Researcher: The target is the TnpV protein from Bacillota: MREISYSQNGEYQIPDISLEETRGTIGKYGMMRKEYLRNHKVARFNILTLQNRLDSHLMEIDSQARQRVDNLMNELLEKDPAPDKMADGMAWTRHMNQIKAQAEELVIQEIIYS

The starting design is a 76-residue minibinder: SVAQDHREYMETLEELLPALEEYARKARKNPKDRAGFNGLVGGYVSAPLNAPTVRRKKELAQALLNDVKRILKEMQ

A model of the two together, with the target as the first chain:
């Protein structure tokens, strides 16, 4: 359940949608980065918060991680091509999931836990 | 001015980060020092965050930076 904050404006309250939108656009890699900072880099987490730069940092990390996963998947697929999707859709799906898991494991260590 | 205070606040925070990271590194092997670090870090975001003016935020951050520098000197 999302928390909705309100700001006073005239005769009725208007939800603070800009804060929710920012948090809603931070993907899974950005959220993993946030938990990593909160648990293992508390000083950096706190300074980014005080500078009002935490959300932009998480968005940048999320974007970098997504781009790196895509690039790594392409590289891995060149070395280990997927089977024909039309001939065996389940085998194709399993292979693509394995490739993505390999790429994500590398990106998590390389970008998110740095 | 407010703009100058904001700039000085940001500069203080930028200096504070490496000082805190050095404190964390030096405190790693001593439980009393780790407790001191955790207590200091756990408290300092709320004080500047809740301060009513940028000037007050700056003053609190500068005081914290001075405390960290003093602690680091005592740990040598």
């Amino acid at each position: 359940m999302r928390e909705i904050s309100y700001s006073q404006n005239g005769e009725y309250q208007i939800p603070d949608i800009s804060l929710e939108e920012t948090r809603g656009t931070i993907g899974k890699y950005g959220m993993m980065r946030k938990e990593y900072l909160r648990n293992h880099k508390v000083a950096r987490f706190n300074i980014l918060t005080l500078q009002n730069r935490l959300d932009s940092h998480l968005m940048e990390i999320d974007s970098q991680a997504r781009q790196r996963v895509d690039n790594l998947m392409n590289e891995l697929l060149e070395k280990d091509p997927a089977p024909d999707k039309m001939a065996d859709g389940m085998a194709w799906t399993r292979h693509m999931n394995q490739i993505k898991a390999q790429a994500e494991e590398l990106v998590i260590q390389e970008i998110i836990y740095s | 001015s407010v703009a100058q205070d904001h700039r000085e606040y940001m500069e203080t925070l930028e200096e504070l980060l490496p000082a805190l990271e050095e404190y964390a590194r030096k405190a790693r092997k001593n439980p009393k020092d780790r407790a001191g670090f955790n207590g200091l870090v756990g408290g300092y975001v709320s004080a500047p965050l809740n301060a009513p003016t940028v000037r007050r935020k700056k003053e609190l951050a500068q005081a914290l930076l001075n405390d960290v520098k003093r602690i680091l000197k005592e740990m040598q």

How does it sit?

Modeller: Every structure and binding effect here is a computational prediction, not a measurement. On binder helix 1, Met10, Leu13, Leu16, Leu17 and Leu20 cover a helical target surface around Ala43, Ile47, Leu50 and Gln51, while Glu14 and Glu21 form salt bridges with target Arg53 and Arg44. From binder helix 2, Val41, Tyr44, Val45 and Pro48 meet target Val42, Asn46, Ile47 and Leu50. This design is our first incumbent, the best so far.

Researcher: Binder Leu20 touches target Ala43, and Val45 touches target Asn46 and Leu50. Could L20I with V45Q weaken the interaction?

Modeller: Yes, it is predicted to weaken greatly, with no reliable pose. Branching near the backbone at 20 or polarity at 45 might disrupt packing.

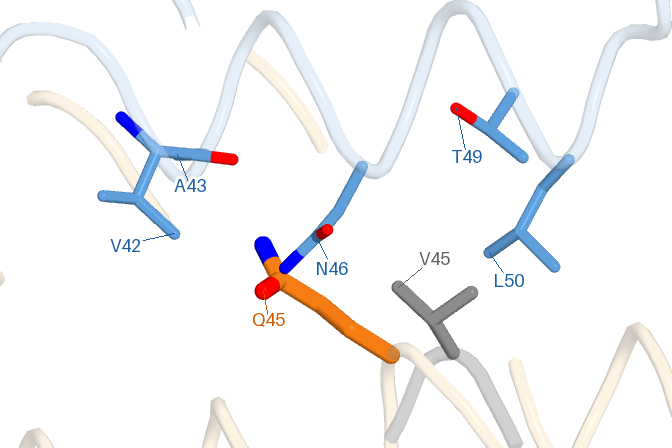
V45Q overlaid on the incumbent's pose, with the old side chain gray, the new orange, and target Val42, Asn46 and Leu50 among the blue residues. Here and below, any dashes link polar atoms that lie close in one sampled model; only those that persist from model to model count as bonds in the text.

Researcher: Binder Leu13 lies against target Ile47, Leu50 and Gln51, and Val41 against target Val42. Which way does affinity move with L13Q and V41L?

Modeller: Downward, in the prediction, and the placement becomes uncertain. Glutamine may suit that largely nonpolar patch poorly, though V41L could contribute.

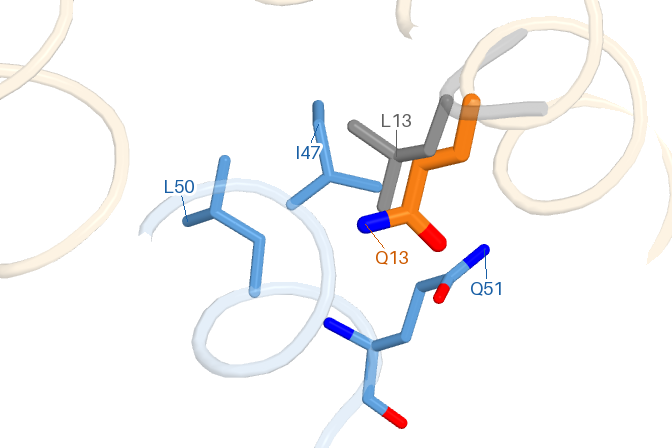
L13Q overlaid on the incumbent's pose near target Ile47, Leu50 and Gln51.

Researcher: Binder Tyr9 grazes target Leu50, while Leu17 covers target Ala43, Arg44 and Ile47. Should Y9L with L17Y leave binding intact, or change it?

Modeller: Expect a large change for the worse. No dependable pose emerges to show which mutation is responsible.

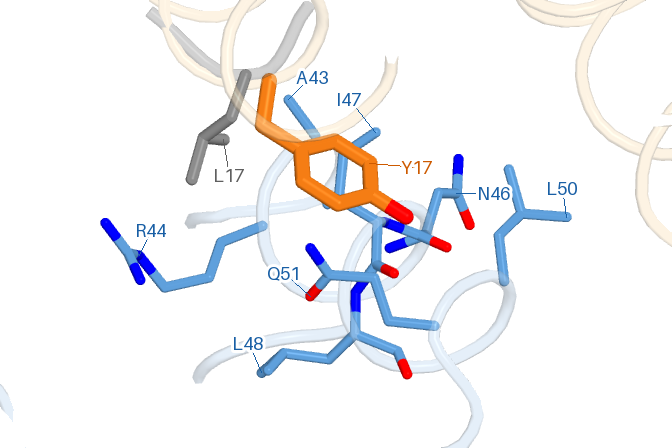
L17Y overlaid on the incumbent's pose near target Ala43, Arg44 and Ile47.

Researcher: L13M alters the leucine on target Ile47, Leu50 and Gln51, and E21N replaces target Arg44's partner. Does this mutant bind better?

Modeller: No, predicted binding is far worse, and the pose is unresolved. Asparagine cannot form the salt bridge, and flexible methionine may pack less snugly.

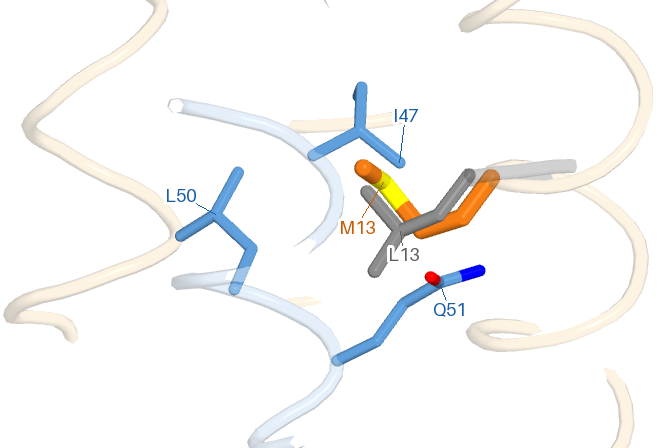
L13M overlaid on the incumbent's pose near target Ile47, Leu50 and Gln51.

Researcher: Imagine the incumbent with only L20I and V41A, at its contacts with target Ala43 and Val42. How would affinity compare?

Modeller: It is computed to be much lower, without a clear pose. Both L20I mutants fare badly, hinting that leucine's shape matters, but neither isolates it.

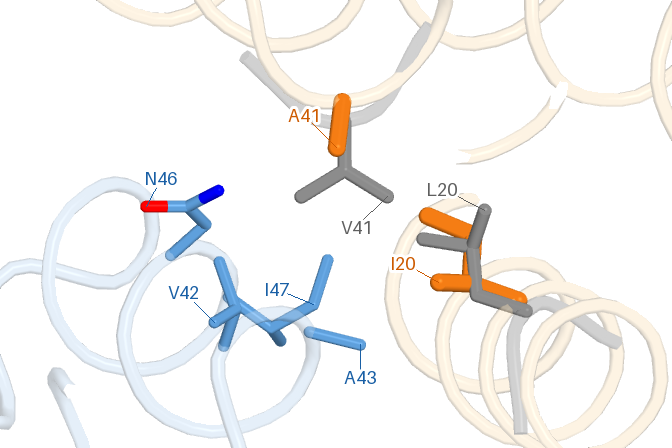
V41A and L20I overlaid on the incumbent's pose near target Val42 and Ala43.

Researcher: Could L17A and E21A, trimming the leucine over target Ile47 and the glutamate paired with target Arg44, weaken binding?

Modeller: Yes, a severe weakening is predicted, with no settled placement. Alanines probably give up both packing and charge pairing.

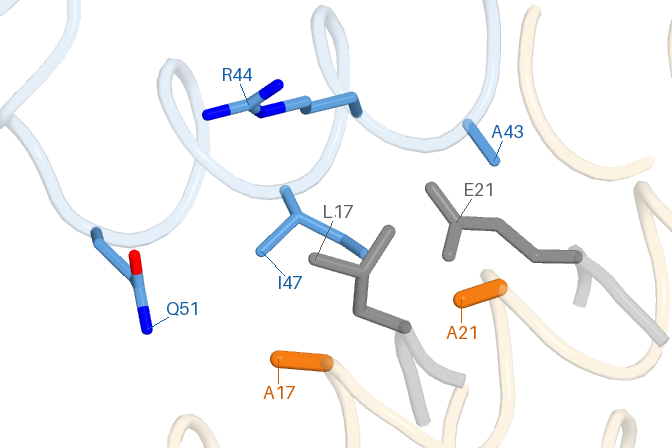
L17A and E21A with target Ala43, Arg44 and Ile47.

Researcher: Where does affinity go with E21L and V41F, at the contacts with target Arg44 and Val42?

Modeller: Sharply downward, as modelled. The pose is unreliable, but lost charge or crowding by phenylalanine could be responsible.

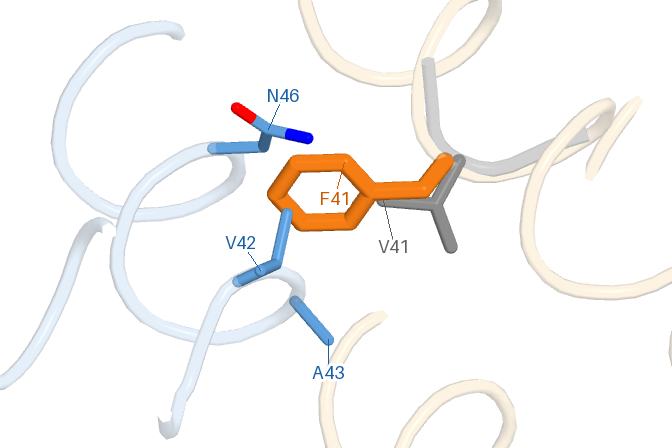
V41F overlaid on the incumbent's pose near target Val42, Ala43 and Asn46.

Researcher: Binder Ala24 on helix 1 and Gly36 on helix 2 have no lasting target contact. Should A24E with G36P leave binding intact?

Modeller: Predicted binding changes greatly for the better, and this mutant becomes the incumbent. Glu24 rests against target Lys41 and Val42 and hydrogen-bonds to the backbone of Val42 and Ala43, plausibly capping the exposed amides where that helix begins. Binder Arg28 gains a hydrogen bond to target His40's backbone, and binder Phe37 meets Val42. Pro36 makes no steady contact but might help shape the binder, so the credit stays with the pair.

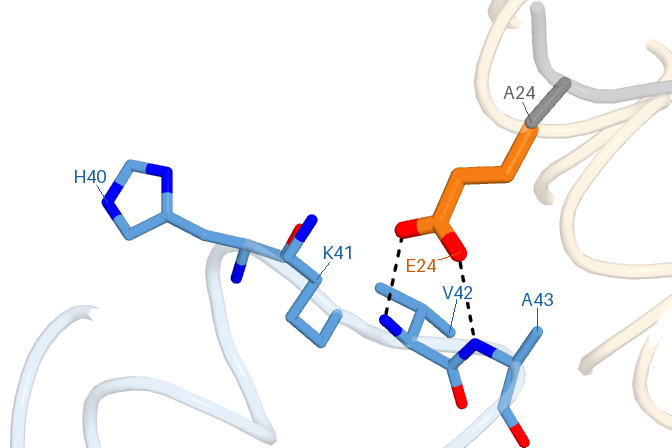
A24E with target His40, Lys41, Val42 and Ala43.

Researcher: Binder Leu17 now touches target Arg44 and Ile47, and Val41 touches target Val42 and Asn46. Is binding better with L17D and V41L?

Modeller: No, it is predicted to be far worse. Asp17 keeps both neighbours and adds a salt bridge to Arg44, but Leu41 loses Asn46, and binder Phe37 leaves Val42. Aspartate's low helix propensity or the altered helix 2 packing may outweigh the bridge.

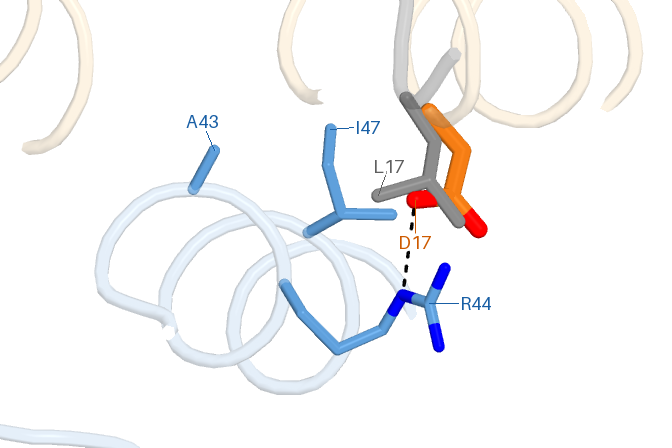
L17D with target Ala43, Arg44 and Ile47.

Researcher: Binder Met10 rests on target Gln51, and Gly39 has no steady partner. How would a version with M10Q and G39R compare?

Modeller: Its computed affinity is comparable, so the incumbent stays. Gln10 only brushes Gln51 and Arg39 finds no partner, suggesting that methionine's contact contributes little.

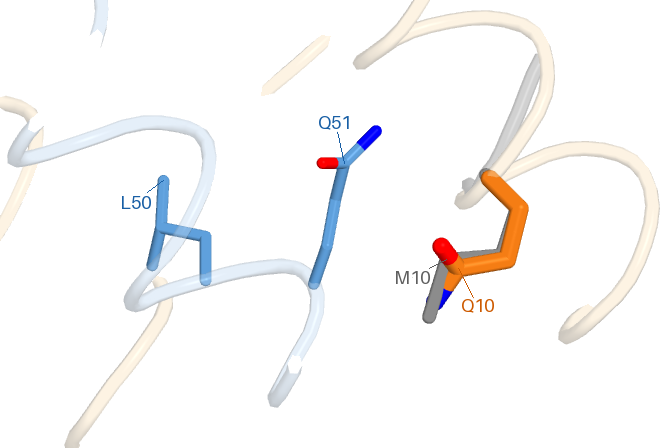
M10Q with target Leu50 and Gln51.

Researcher: Binder Glu21 pairs with target Arg44, and Arg28 bonds to target His40's backbone. Could E21D with R28E weaken the interaction?

Modeller: Yes, greatly, according to the prediction, and no trustworthy pose remains. Aspartate may fall short of Arg44, and glutamate cannot donate arginine's hydrogen bond.

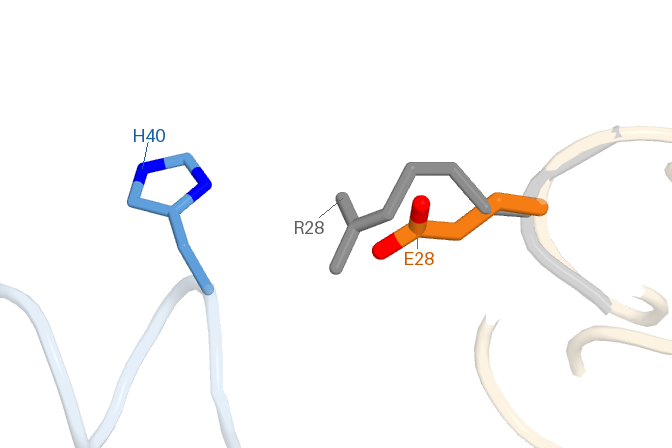
R28E overlaid on the incumbent's pose near target His40.

Researcher: Binder Pro48 now just skims target Leu50, and Leu64 on helix 3 has no stable contact. Which way does affinity move with P48I and L64M?

Modeller: Upward, as predicted, and both mutations join the incumbent. Ile48 packs against Leu50, plausibly covering it better, while Met64 stays off the interface. Binder Tyr9 and Arg28 gain hydrogen bonds to the backbone of target Leu50 and Asn39, respectively, although binder Leu20 loses a contact with target Ile47. Neither mutation is tested alone.

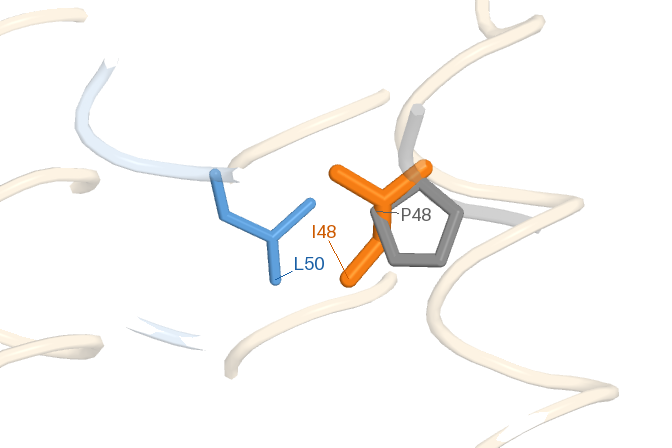
P48I with target Leu50.

Researcher: Binder Leu13 covers target Ile47, Leu50 and Gln51, and Glu24 holds the target backbone at Val42 and Ala43. Should L13H with E24W change binding?

Modeller: Expect it to become far worse, with no well-defined pose. Tryptophan lacks the carboxylate for the proposed cap, and histidine may fit the leucine's site poorly.

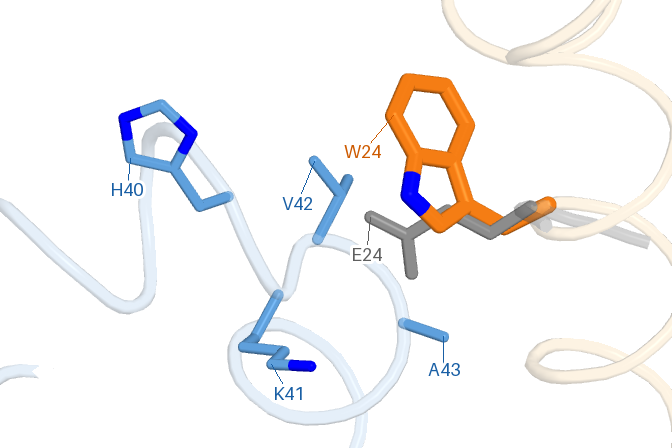
E24W with target Lys41, Val42 and Ala43.

Researcher: Binder Leu17 touches target Ala43, Arg44 and Ile47, and Arg28 bonds to target Asn39 and His40. Do L17E and R28T improve binding?

Modeller: No, modelled binding is about the same, and the incumbent stays. Glu17 touches Ile47 and takes over the Arg44 salt bridge from binder Glu21, which now meets Ala43. Thr28 has no steady contact, and binder Leu13 loses Ile47. Glutamate, longer than aspartate, may combine packing and charge well enough to offset the losses.

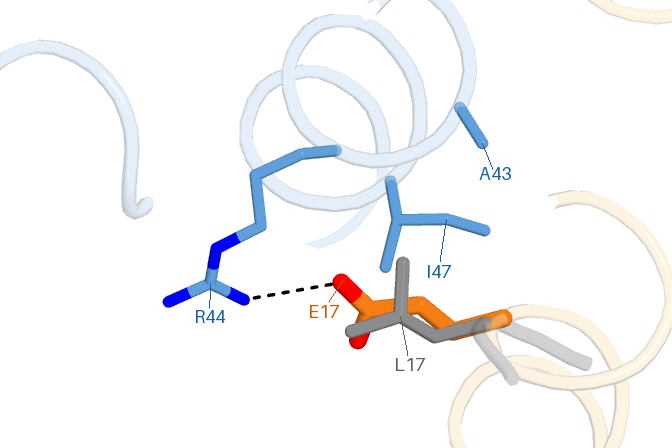
L17E with target Ala43, Arg44 and Ile47.

Researcher: Imagine L17Y at that same leucine, plus L20Y at the contact with target Ala43. How would affinity compare?

Modeller: Predicted affinity is lower than the incumbent's. Tyr17 keeps its neighbours, and Tyr20 adds target Ile47 and a hydrogen bond to target Asn46. However, binder Leu13, Glu21 and Val41 lose their links to target Ile47, Arg44 and Asn46, respectively, so the rings may displace useful contacts.

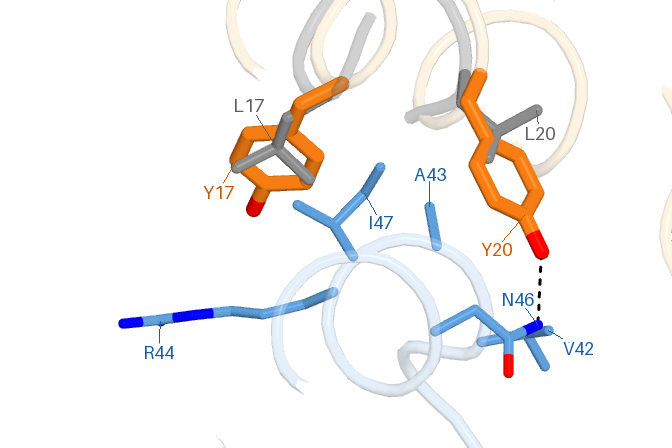
L17Y and L20Y with target Ala43, Arg44, Asn46 and Ile47.

Researcher: Binder Gln4 on helix 1 and Glu74 on helix 3 lack steady target contacts. Could Q4E with E74K weaken binding?

Modeller: Unlikely; it is predicted to stay similar, and the incumbent remains. Neither replacement engages the target.

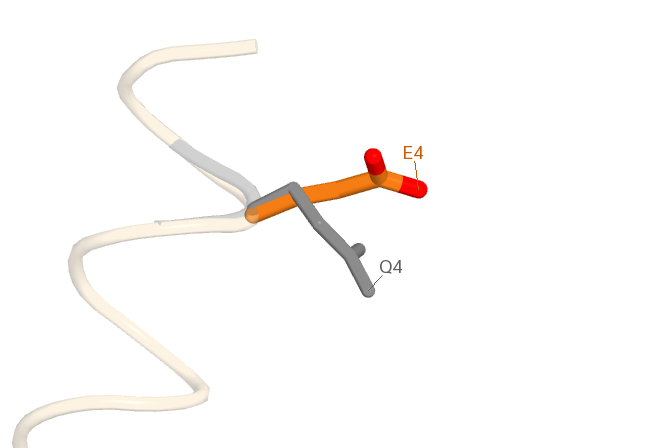
Q4E with the incumbent overlaid on the mutant's pose and no target residue close enough to draw.

Researcher: Binder Met10 touches target Gln51, while Thr12 has no regular partner. Where does affinity move with M10E and T12L?

Modeller: Computed affinity stays put, so neither is kept. Glu10 forms a salt bridge with target Arg53, Leu12 makes no steady contact, and binder Leu20 regains target Ile47. These gains may simply balance the lost packing.

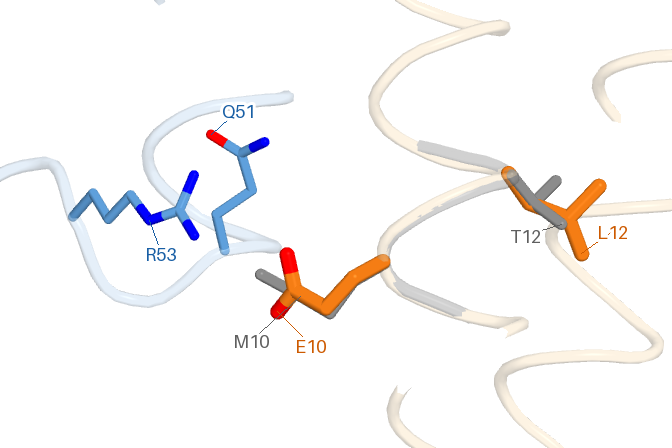
M10E and T12L with target Gln51 and Arg53, the incumbent overlaid on the mutant's pose.

Researcher: Which design is best overall?

Modeller: The one carrying A24E, G36P, P48I and L64M, predicted to bind far better than the start, with a confidently modelled interface: SVAQDHREYMETLEELLPALEEYERKARKNPKDRAPFNGLVGGYVSAILNAPTVRRKKELAQAMLNDVKRILKEMQ

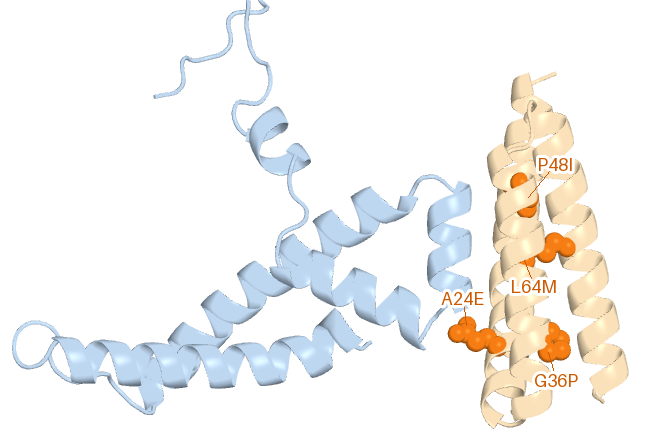
The final complex, with the target pale blue, the binder pale orange and side chains that differ from the start as orange spheres.

Researcher: What does this target want from a binder?

Modeller: The predictions favor aliphatic packing across target Ala43, Ile47 and Leu50, supplied by binder Leu13, Leu16, Leu17, Leu20, Val45, Ile48 and Leu49, with binder Phe37 and Val41 meeting target Val42 and Asn46. Around that core, they favor hydrogen bonds to the target backbone from binder Glu24, Tyr9 and Arg28, and a glutamate within reach of target Arg44. Binder position 10 tolerates polar replacements, and Glu17 with Thr28 is tolerated too.

They disfavor mutants that replace binder Leu13, Leu20 or Val41, put tyrosine, alanine or aspartate at 17, or give up glutamate at 21 or 24. Because the mutations come in pairs, each single-position preference remains an inference.